# Substitutions in a nanobody against a Streptomyces DUF5133 protein

The target is a DUF5133 domain-containing protein from Streptomyces.

Target sequence: MLTPSPDVMRTLLARYNELQLRHSQDSDYELQRSLEDVTYTLCVSTGTRTVHDALLAADSILRKAASEEEAAAGIPVQRMTGARPAIPKPRTL

Starting nanobody, numbered sequentially along the chain: EVQLVESGGGLVQPGGSLTLSCAASGFDVSFYLTAWYRQAPGKKRELVAGIFFGGPTYYMDSVKGRFTISRDNAKNSVYLQMNSLRAEDTAVYYCARMPLLGPGEDEYDHWGQGTLVTVSS

Folding the sequences together gives this model.
């Protein structure tokens, strides 16, 4: 199975997030059809059987593409394996 | 077992600030749309803010610029920073994990018990 390009993957994920948001606010039959189409496409494009595994695979594809872009541009890799950025905590007043 | 526990609600004056916390267990918060909803007496529950897989966020129009949703994956927690609070923000606030939907996934959402925010003089 051919791995989708990072741009195709970003587009699929953006569509999925949009539909998930609309579903969380209000759901109808047309929205349900669109969710079925995009979630099926995510699974097929990543060679996975569940949306959870499709999201894992998509994350891996996009992280690899970002690392290759940094290497090609000559930007040093600043993070080592196992570390991830801290999420900023909400500011308290 | 999937659980969500809200905290941080209370009484605050108009213009004040509060930080709501949502401690999640039984799932990885980074993979799910996790959202804050609110429900005022006599009104329908409404989506306030959400944070998606990959980091994108959503805000309802009336809270944009005043509220900030964030996620701490190490603590498996989601936060809602609420600034410039107004009387109309008075509600019970709920943290919810939305279903992933689609192949291999259930369609159930999961909700916390809620935390009351009262904005009053």
């Amino acid at each position: 199975m051919l791995t989708p390009s990072p741009d195709v993957m970003r587009t699929l994920l953006a569509r999925y997030n949009e539909l998930q948001l609309r579903h969380s606010q209000d759901s109808d039959y047309e929205l349900q059809r669109s969710l079925e189409d995009v979630t099926y496409t995510l699974c097929v494009s990543t060679g996975t059987r569940t949306v959870h595994d499709a999201l894992l695979a998509a994350d891996s594809i996009l992280r690899k593409a970002a690392s290759e872009e940094e290497a090609a541009a000559g930007i040093p890799v600043q993070r080592m394996t196992g570390a991830r950025p801290a999420i900023p905590k909400p500011r308290t007043l | 077992e999937v659980q969500l526990v809200e905290s941080g609600g209370g009484l605050v004056q108009p213009g004040g600030s509060l930080t709501l916390s949502c401690a999640a267990s039984g799932f990885d918060v980074s993979f799910y749309l996790t959202a804050w909803y609110r429900q005022a007496p006599g009104k329908k529950r409404e989506l306030v803010a959400g944070i998606f897989f990959g980091g994108p966020t959503y805000y309802m129009d009336s809270v944009k610029g005043r509220f900030t949703i964030s996620r701490d994956n190490a603590k498996n927690s989601v936060y809602l920073q609420m600034n410039s609070l107004r009387a109309e923000d008075t509600a019970v606030y709920y943290c919810a994990r939305m279903p992933l939907l689609g192949p291999g996934e259930d369609e159930y959402d999961h909700w916390g018990q809620g935390t009351l925010v009262t904005v009053s003089s």

All structures and effects on binding here are computed predictions, not measurements.

## Round 1: F53Q+P103A

Predicted affinity for F53Q+P103A declines steeply from the starting design, which remains the parent, meaning the best design so far. Binder Phe53, in CDR2, rests on target Leu13, Leu55 and Asp59. Binder Pro103, in CDR3, meets target Thr39 and Cys43 and shares a backbone hydrogen bond with Val51. The variant cannot be placed reliably. Lost nonpolar surface is a plausible cause, but neither substitution can be singled out.

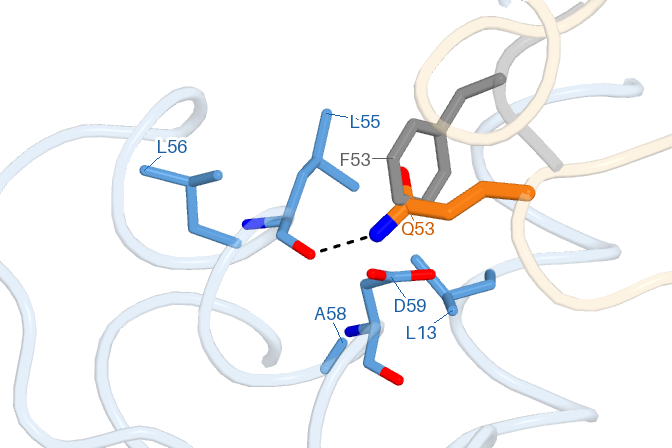
F53Q, with the old side chain gray, the new one orange, and target Leu13, Leu55, Leu56, Ala58 and Asp59 blue. The close-ups each come from a single predicted structure, whose polar contacts are dashed; the description keeps to bonds found in a majority of the models.

## Round 2: L101F

L101F, compared with the parent, produces tighter predicted binding and is carried forward. In CDR3, Leu101 lies against target His23 and Leu35. Phenylalanine keeps both, reaches Gln32 and hydrogen-bonds through its backbone to Thr39. The broader ring probably fills this site better, outweighing the loss of hydrogen bonds from binder Glu105 to target Val51 and His52.

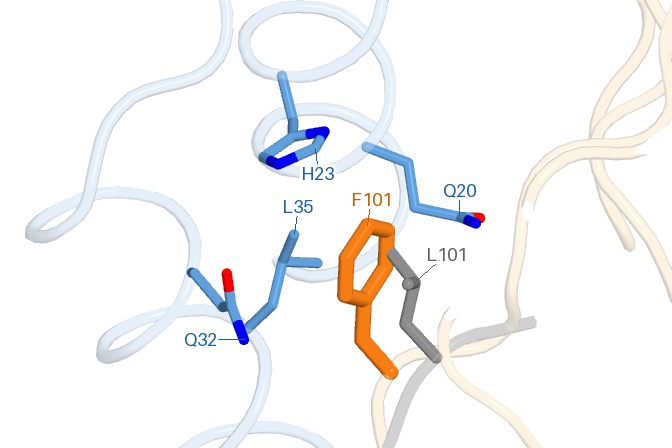
L101F beside target Gln20, His23, Gln32 and Leu35.

## Round 3: P103Q

For complex formation, the modelled consequence of P103Q is a loss. Binder Pro103 contacts target Cys43 and bonds to the Val51 backbone, whereas glutamine finds no lasting partner. Proline restricts backbone rotation, so it may hold CDR3 in a shape that suits this surface.

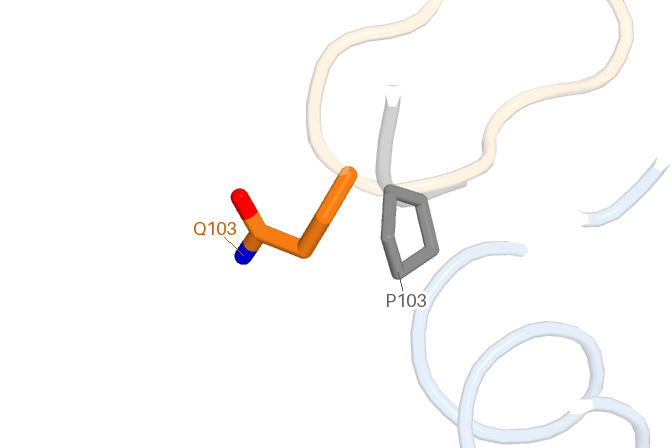
P103Q, with the old binder laid onto the new pose and no target residue near enough to draw.

## Round 4: L33W+F101S

Put simply, L33W+F101S is predicted to make the binder stick less tightly. In CDR1, tryptophan keeps leucine's contact with target Gln20, adds Leu21 and hydrogen-bonds to Ser24. Binder Ser101 retains target Leu35 but gives up His23 and Gln32. Removing the phenyl ring may cost more than tryptophan supplies, though their effects are not separated.

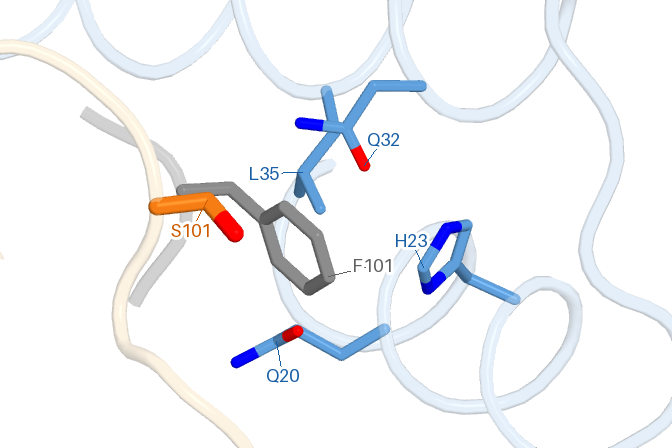
F101S near target Gln20, His23, Gln32 and Leu35.

## Round 5: M98I

Computed affinity for M98I falls far below the parent's. Both side chains at this CDR3 position touch target Ser24, although binder Phe53 loses a backbone hydrogen bond to target Asn17. The contacts hardly explain so large a drop. Isoleucine branches next to the backbone and may strain the loop.

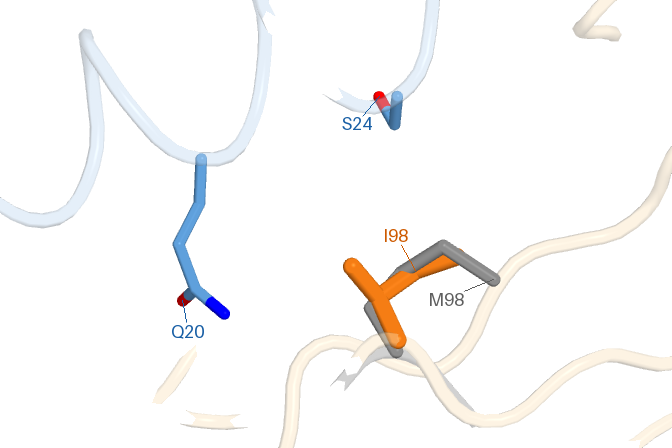
M98I with target Gln20 and Ser24.

## Round 6: F101Y+G102Y

Relative to the parent, F101Y+G102Y produces looser modelled binding. Binder Tyr101 hydrogen-bonds to target His23 but loses Gln32 and Thr39. Binder Tyr102, replacing a scarcely engaged glycine, lies against target Cys43, Thr50 and Val51 and bonds to the Arg49 backbone. Meanwhile, binder Leu100 and Pro103 lose target Leu55 and Cys43 respectively, so the new contacts may displace more useful ones.

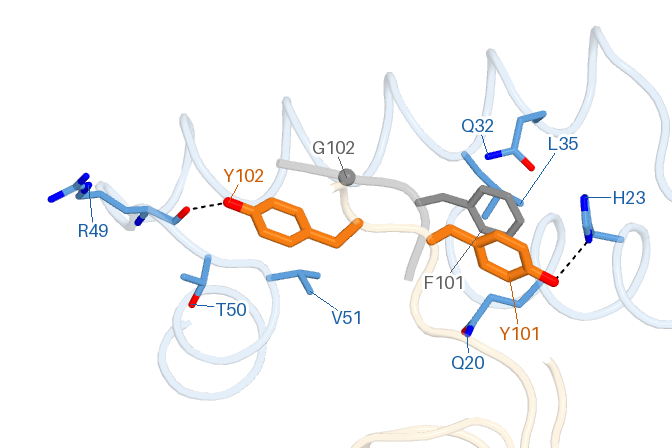
F101Y+G102Y among target Gln20, His23, Gln32, Leu35, Arg49, Thr50 and Val51.

## Round 7: P103F

The expected effect of P103F on complex formation is a loss. Phenylalanine only grazes target Arg49, abandoning proline's Cys43 contact and Val51 hydrogen bond. Since polar and aromatic replacements both fall short, proline's shape probably matters more than hydrophobicity alone.

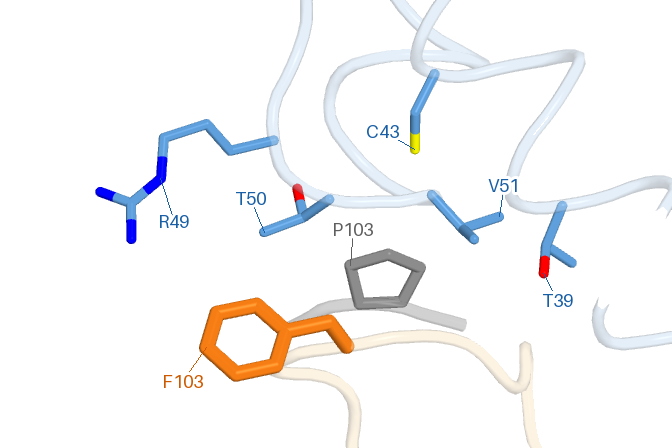
P103F with target Thr39, Cys43, Arg49, Thr50 and Val51.

## Round 8: G54L

In short, G54L makes the modelled binder hold on far less tightly. Gly54, in CDR2, has no persistent target contact, and the leucine variant yields no trustworthy bound structure. Contacts cannot explain this result, but a projecting side chain might crowd the interface or distort the turn.

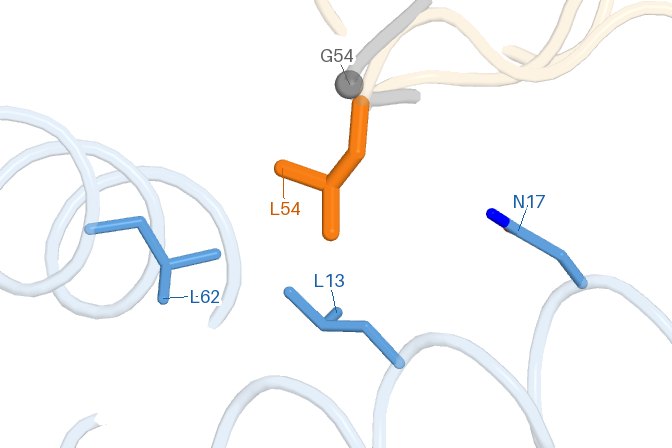
G54L laid onto the earlier design's pose, near target Leu13, Asn17 and Leu62.

## Round 9: L33F

Predicted affinity for L33F drops sharply from the parent. Binder Leu33 sits against target Gln20, while the variant's placement is too uncertain to interpret. A rigid ring may fit poorly, but size alone is an inadequate explanation, because the larger tryptophan still docks in round 4.

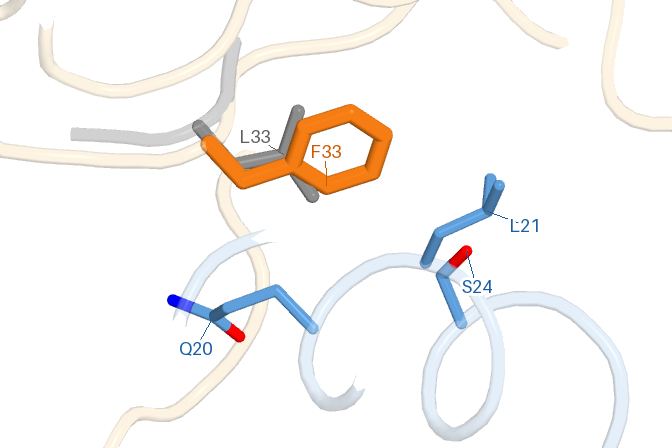
L33F beside target Gln20, Leu21 and Ser24.

## Round 10: L100G

L100G gives looser computed binding than the parent. In CDR3, Leu100 nestles against target Val51, His52 and Leu55, and its backbone hydrogen-bonds to Tyr16. Glycine merely brushes Tyr16 and Val51. The leucine side chain likely acts as a hydrophobic anchor that seats the loop.

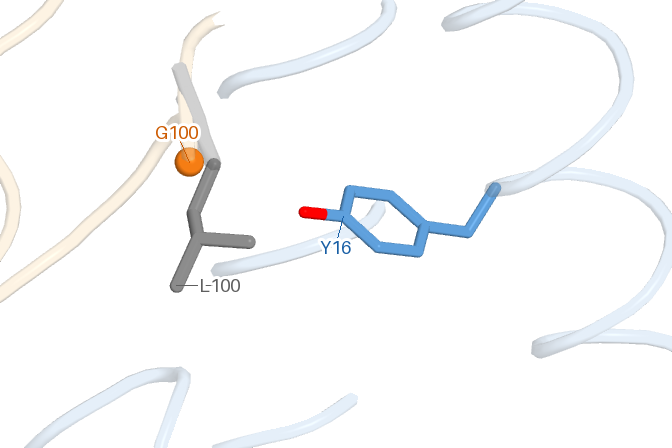
L100G near target Tyr16, with the old binder laid onto the new pose.

## Round 11: F101Y

For complex formation, F101Y brings a large predicted loss. Binder Phe101 lies against target His23, Gln32 and Leu35, but tyrosine only skims Tyr16, Thr39 and Val51. The added hydroxyl may be hard to accommodate where the phenyl ring sits. The milder decline in round 6, where tyrosine bonds to His23, suggests that G102Y partly compensates.

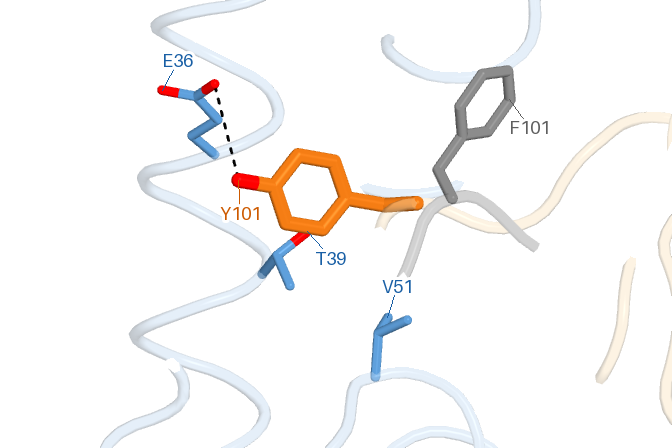
F101Y near target Glu36, Thr39 and Val51, with the old binder laid onto the new pose.

## Round 12: F52L+G104N

Put simply, F52L+G104N is expected to leave the binder sticking about as before, and the parent stays. In CDR2, leucine keeps phenylalanine's contact with target Asn17 but loses Leu21. Binder position 104 trades a faint touch on target Thr50 for one on Arg49. Binder Pro103 also loses its backbone bond to target Val51, so the contacts do not explain the even result.

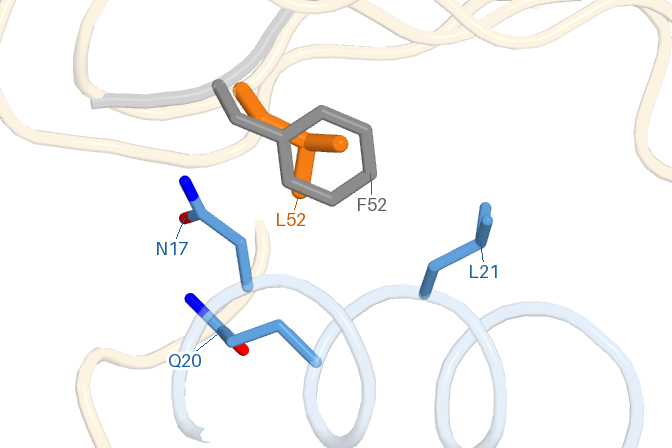
F52L with target Asn17, Gln20 and Leu21.

## Round 13: S30Y+F52L

Modelled affinity for S30Y+F52L improves on the parent, and both substitutions are carried forward. In CDR1, Ser30 has no stable partner, whereas tyrosine leans on target Asp59 and hydrogen-bonds to it and Arg63. Binder Leu52 again keeps only target Asn17. Tyrosine's reach toward this charged patch is a plausible source of the gain, although neither substitution is tested alone.

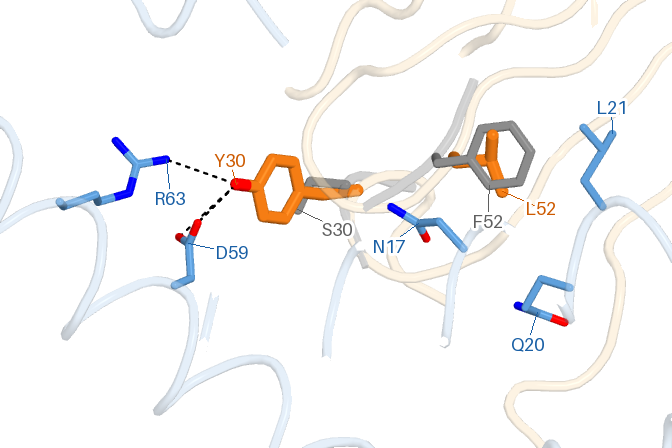
S30Y+F52L with target Asn17, Gln20, Leu21, Asp59 and Arg63.

## Round 14: G54W+P56I

G54W+P56I, set against the parent, produces much looser predicted binding. Both original CDR2 residues make only glancing contact. Binder Trp54 now bonds to target Asp59 and meets Leu62, Arg63 and Ala66, while binder Ile56 meets target Leu13, Ala14 and Asn17. However, the nanobody shifts: its Phe31 leaves target His52 and Leu55, and its Tyr37 loses a hydrogen bond to target Ser24. The extra bulk may lever established contacts apart.

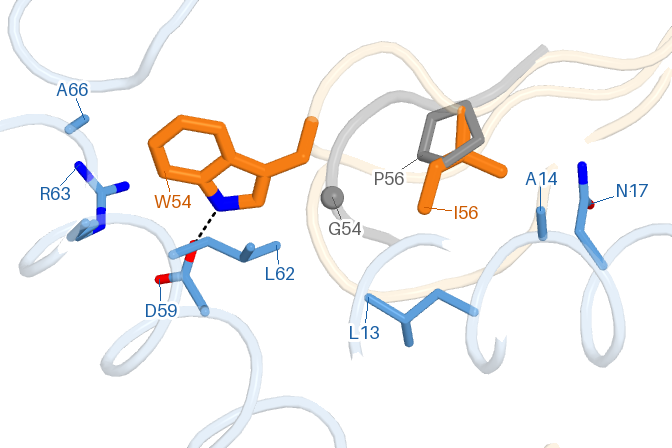
G54W+P56I near target Leu13, Ala14, Asn17, Asp59, Leu62, Arg63 and Ala66, with the old binder laid onto the new pose.

## Round 15: M98Q

M98Q makes essentially no difference to computed complex formation and is not kept. Where methionine simply touches target Ser24, glutamine hydrogen-bonds to Gln20, His23 and Ser24. These bonds may only repay the cost of stripping water from the amide. Unlike isoleucine, both tolerated residues are unbranched near the backbone.

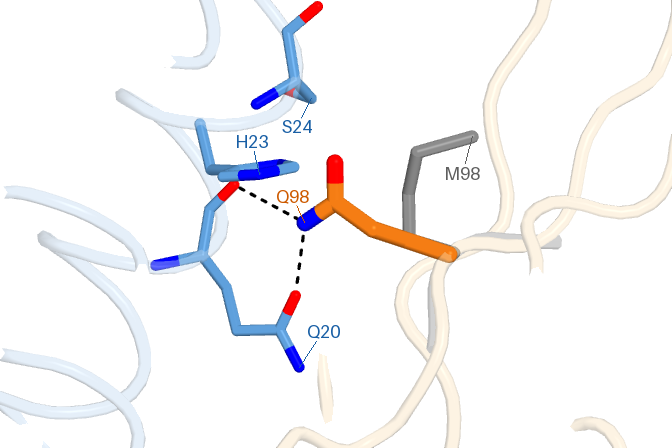
M98Q beside target Gln20, His23 and Ser24.

## Round 16: G54P

In plain terms, G54P is predicted to make the binder stick more tightly, and it joins the parent. Glycine grazes target Leu93, and proline just grazes Leu62. Elsewhere, binder Leu33 and Leu52 gain target Leu21, and target Gln20 exchanges binder Phe101 for Leu52. Proline may steady the CDR2 turn without the projecting bulk of leucine or tryptophan.

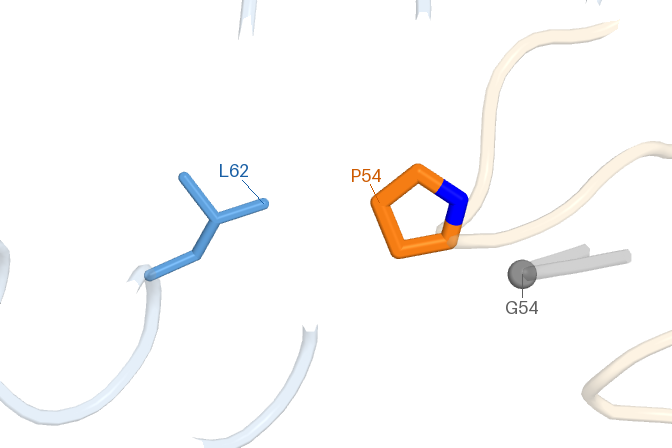
G54P with target Leu62.

## Round 17: L52R

Expected affinity for L52R shows a large decline from the parent. Binder Leu52 covers target Asn17, Gln20 and Leu21. Arginine hydrogen-bonds to Asn17 but leaves the other two. The nanobody moves, breaking the bond between its framework Tyr37 and target Ser24. A long, charged side chain seems ill suited to a site that accepts leucine and phenylalanine.

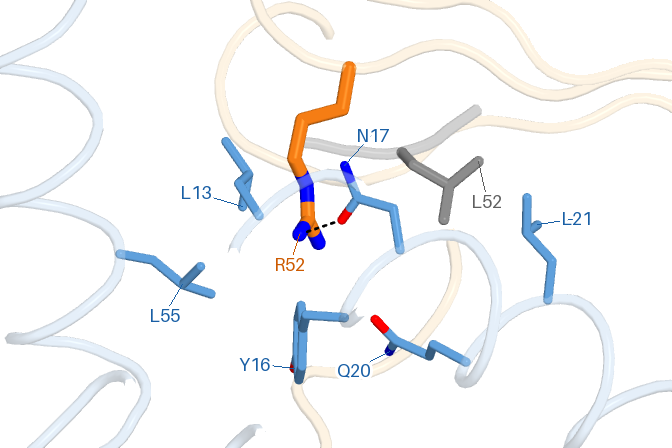
L52R among target Leu13, Tyr16, Asn17, Gln20, Leu21 and Leu55.

## Round 18: Y30R+L100A

Compared with the parent, Y30R+L100A produces far looser modelled binding. Binder Arg30 replaces tyrosine's contacts on target Asp59 with a salt bridge. Binder Ala100 keeps the backbone bond to target Tyr16 but loses Val51, His52 and Leu55, and binder Glu105 loses its hydrogen bonds. Round 10 makes the shortened anchor a likely contributor, though arginine may share the cost.

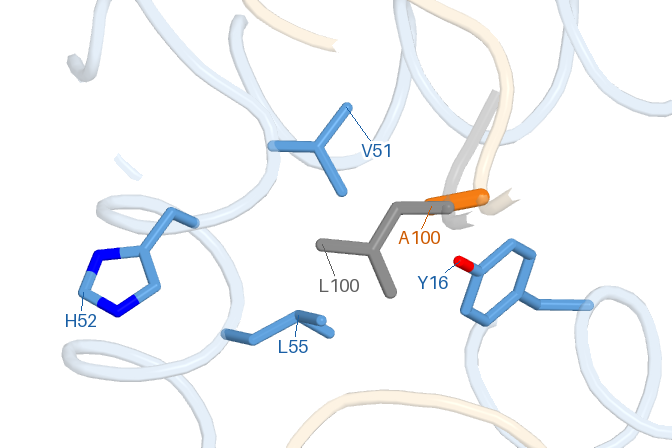
L100A with target Tyr16, Val51, His52 and Leu55.

## Round 19: L33K+P99Q

The predicted consequence of L33K+P99Q for complex formation is a heavy loss. Binder Lys33 hydrogen-bonds to target Gln20 and Ser24 but lacks leucine's Leu21 contact. Binder Gln99 loses proline's light touch on target Gln20. Framework Tyr37 and Leu47 also lose contacts with target Ser24 and Gln25. A buried charge or a slacker CDR3 could be responsible.

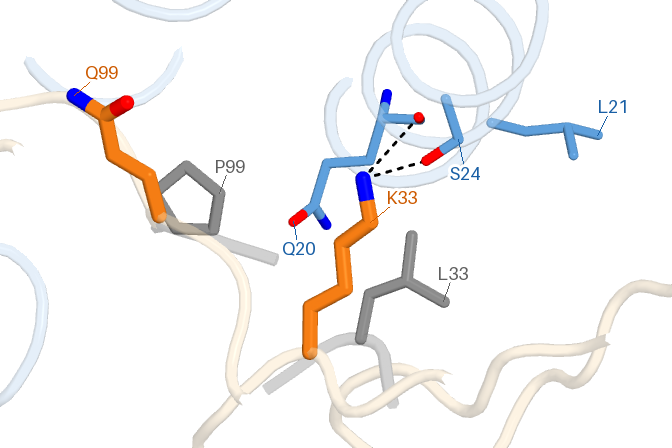
L33K+P99Q beside target Gln20, Leu21 and Ser24.

## The best design and what the target wants

The best design, from round 16, carries S30Y+F52L+G54P+L101F and is predicted to bind far better than the start.

Final sequence: EVQLVESGGGLVQPGGSLTLSCAASGFDVYFYLTAWYRQAPGKKRELVAGILFPGPTYYMDSVKGRFTISRDNAKNSVYLQMNSLRAEDTAVYYCARMPLFGPGEDEYDHWGQGTLVTVSS

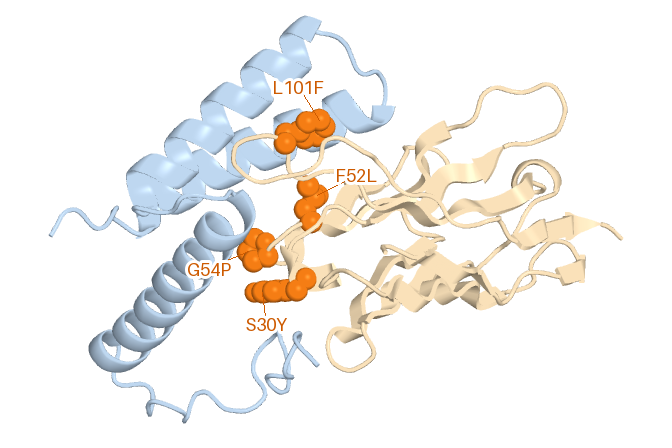
The final complex, with the target pale blue, the binder pale orange and the S30Y+F52L+G54P+L101F side chains as orange spheres.

The predictions favor well-fitted, mostly nonpolar side chains against the target's helices. In CDR3, that means Leu100 on target Val51, His52 and Leu55, Phe101 on target His23, Gln32 and Leu35, and Pro103 by target Cys43 and the Val51 backbone. Binder position 98 accepts methionine or glutamine.

Around target Gln20 and Leu21, the favored design has leucines at binder positions 33 and 52, apparently supported by a compact Pro54. Its Tyr30 offers a hydrogen bond to target Asp59. It also retains Phe31 and Phe53 around target Leu55, and framework Tyr37, Leu47 and Tyr58 around target Ser24 and Gln25, though their individual contributions are untested.

The predictions argue against shrinking binder Leu100, adding a hydroxyl to Phe101, replacing Pro103, branching near the backbone at 98, and placing bulk at 54, an aromatic ring at 33, or positive charge at 52 and possibly 33. Extra contacts alone are a poor guide: the favored substitutions add theirs while preserving the overall pose.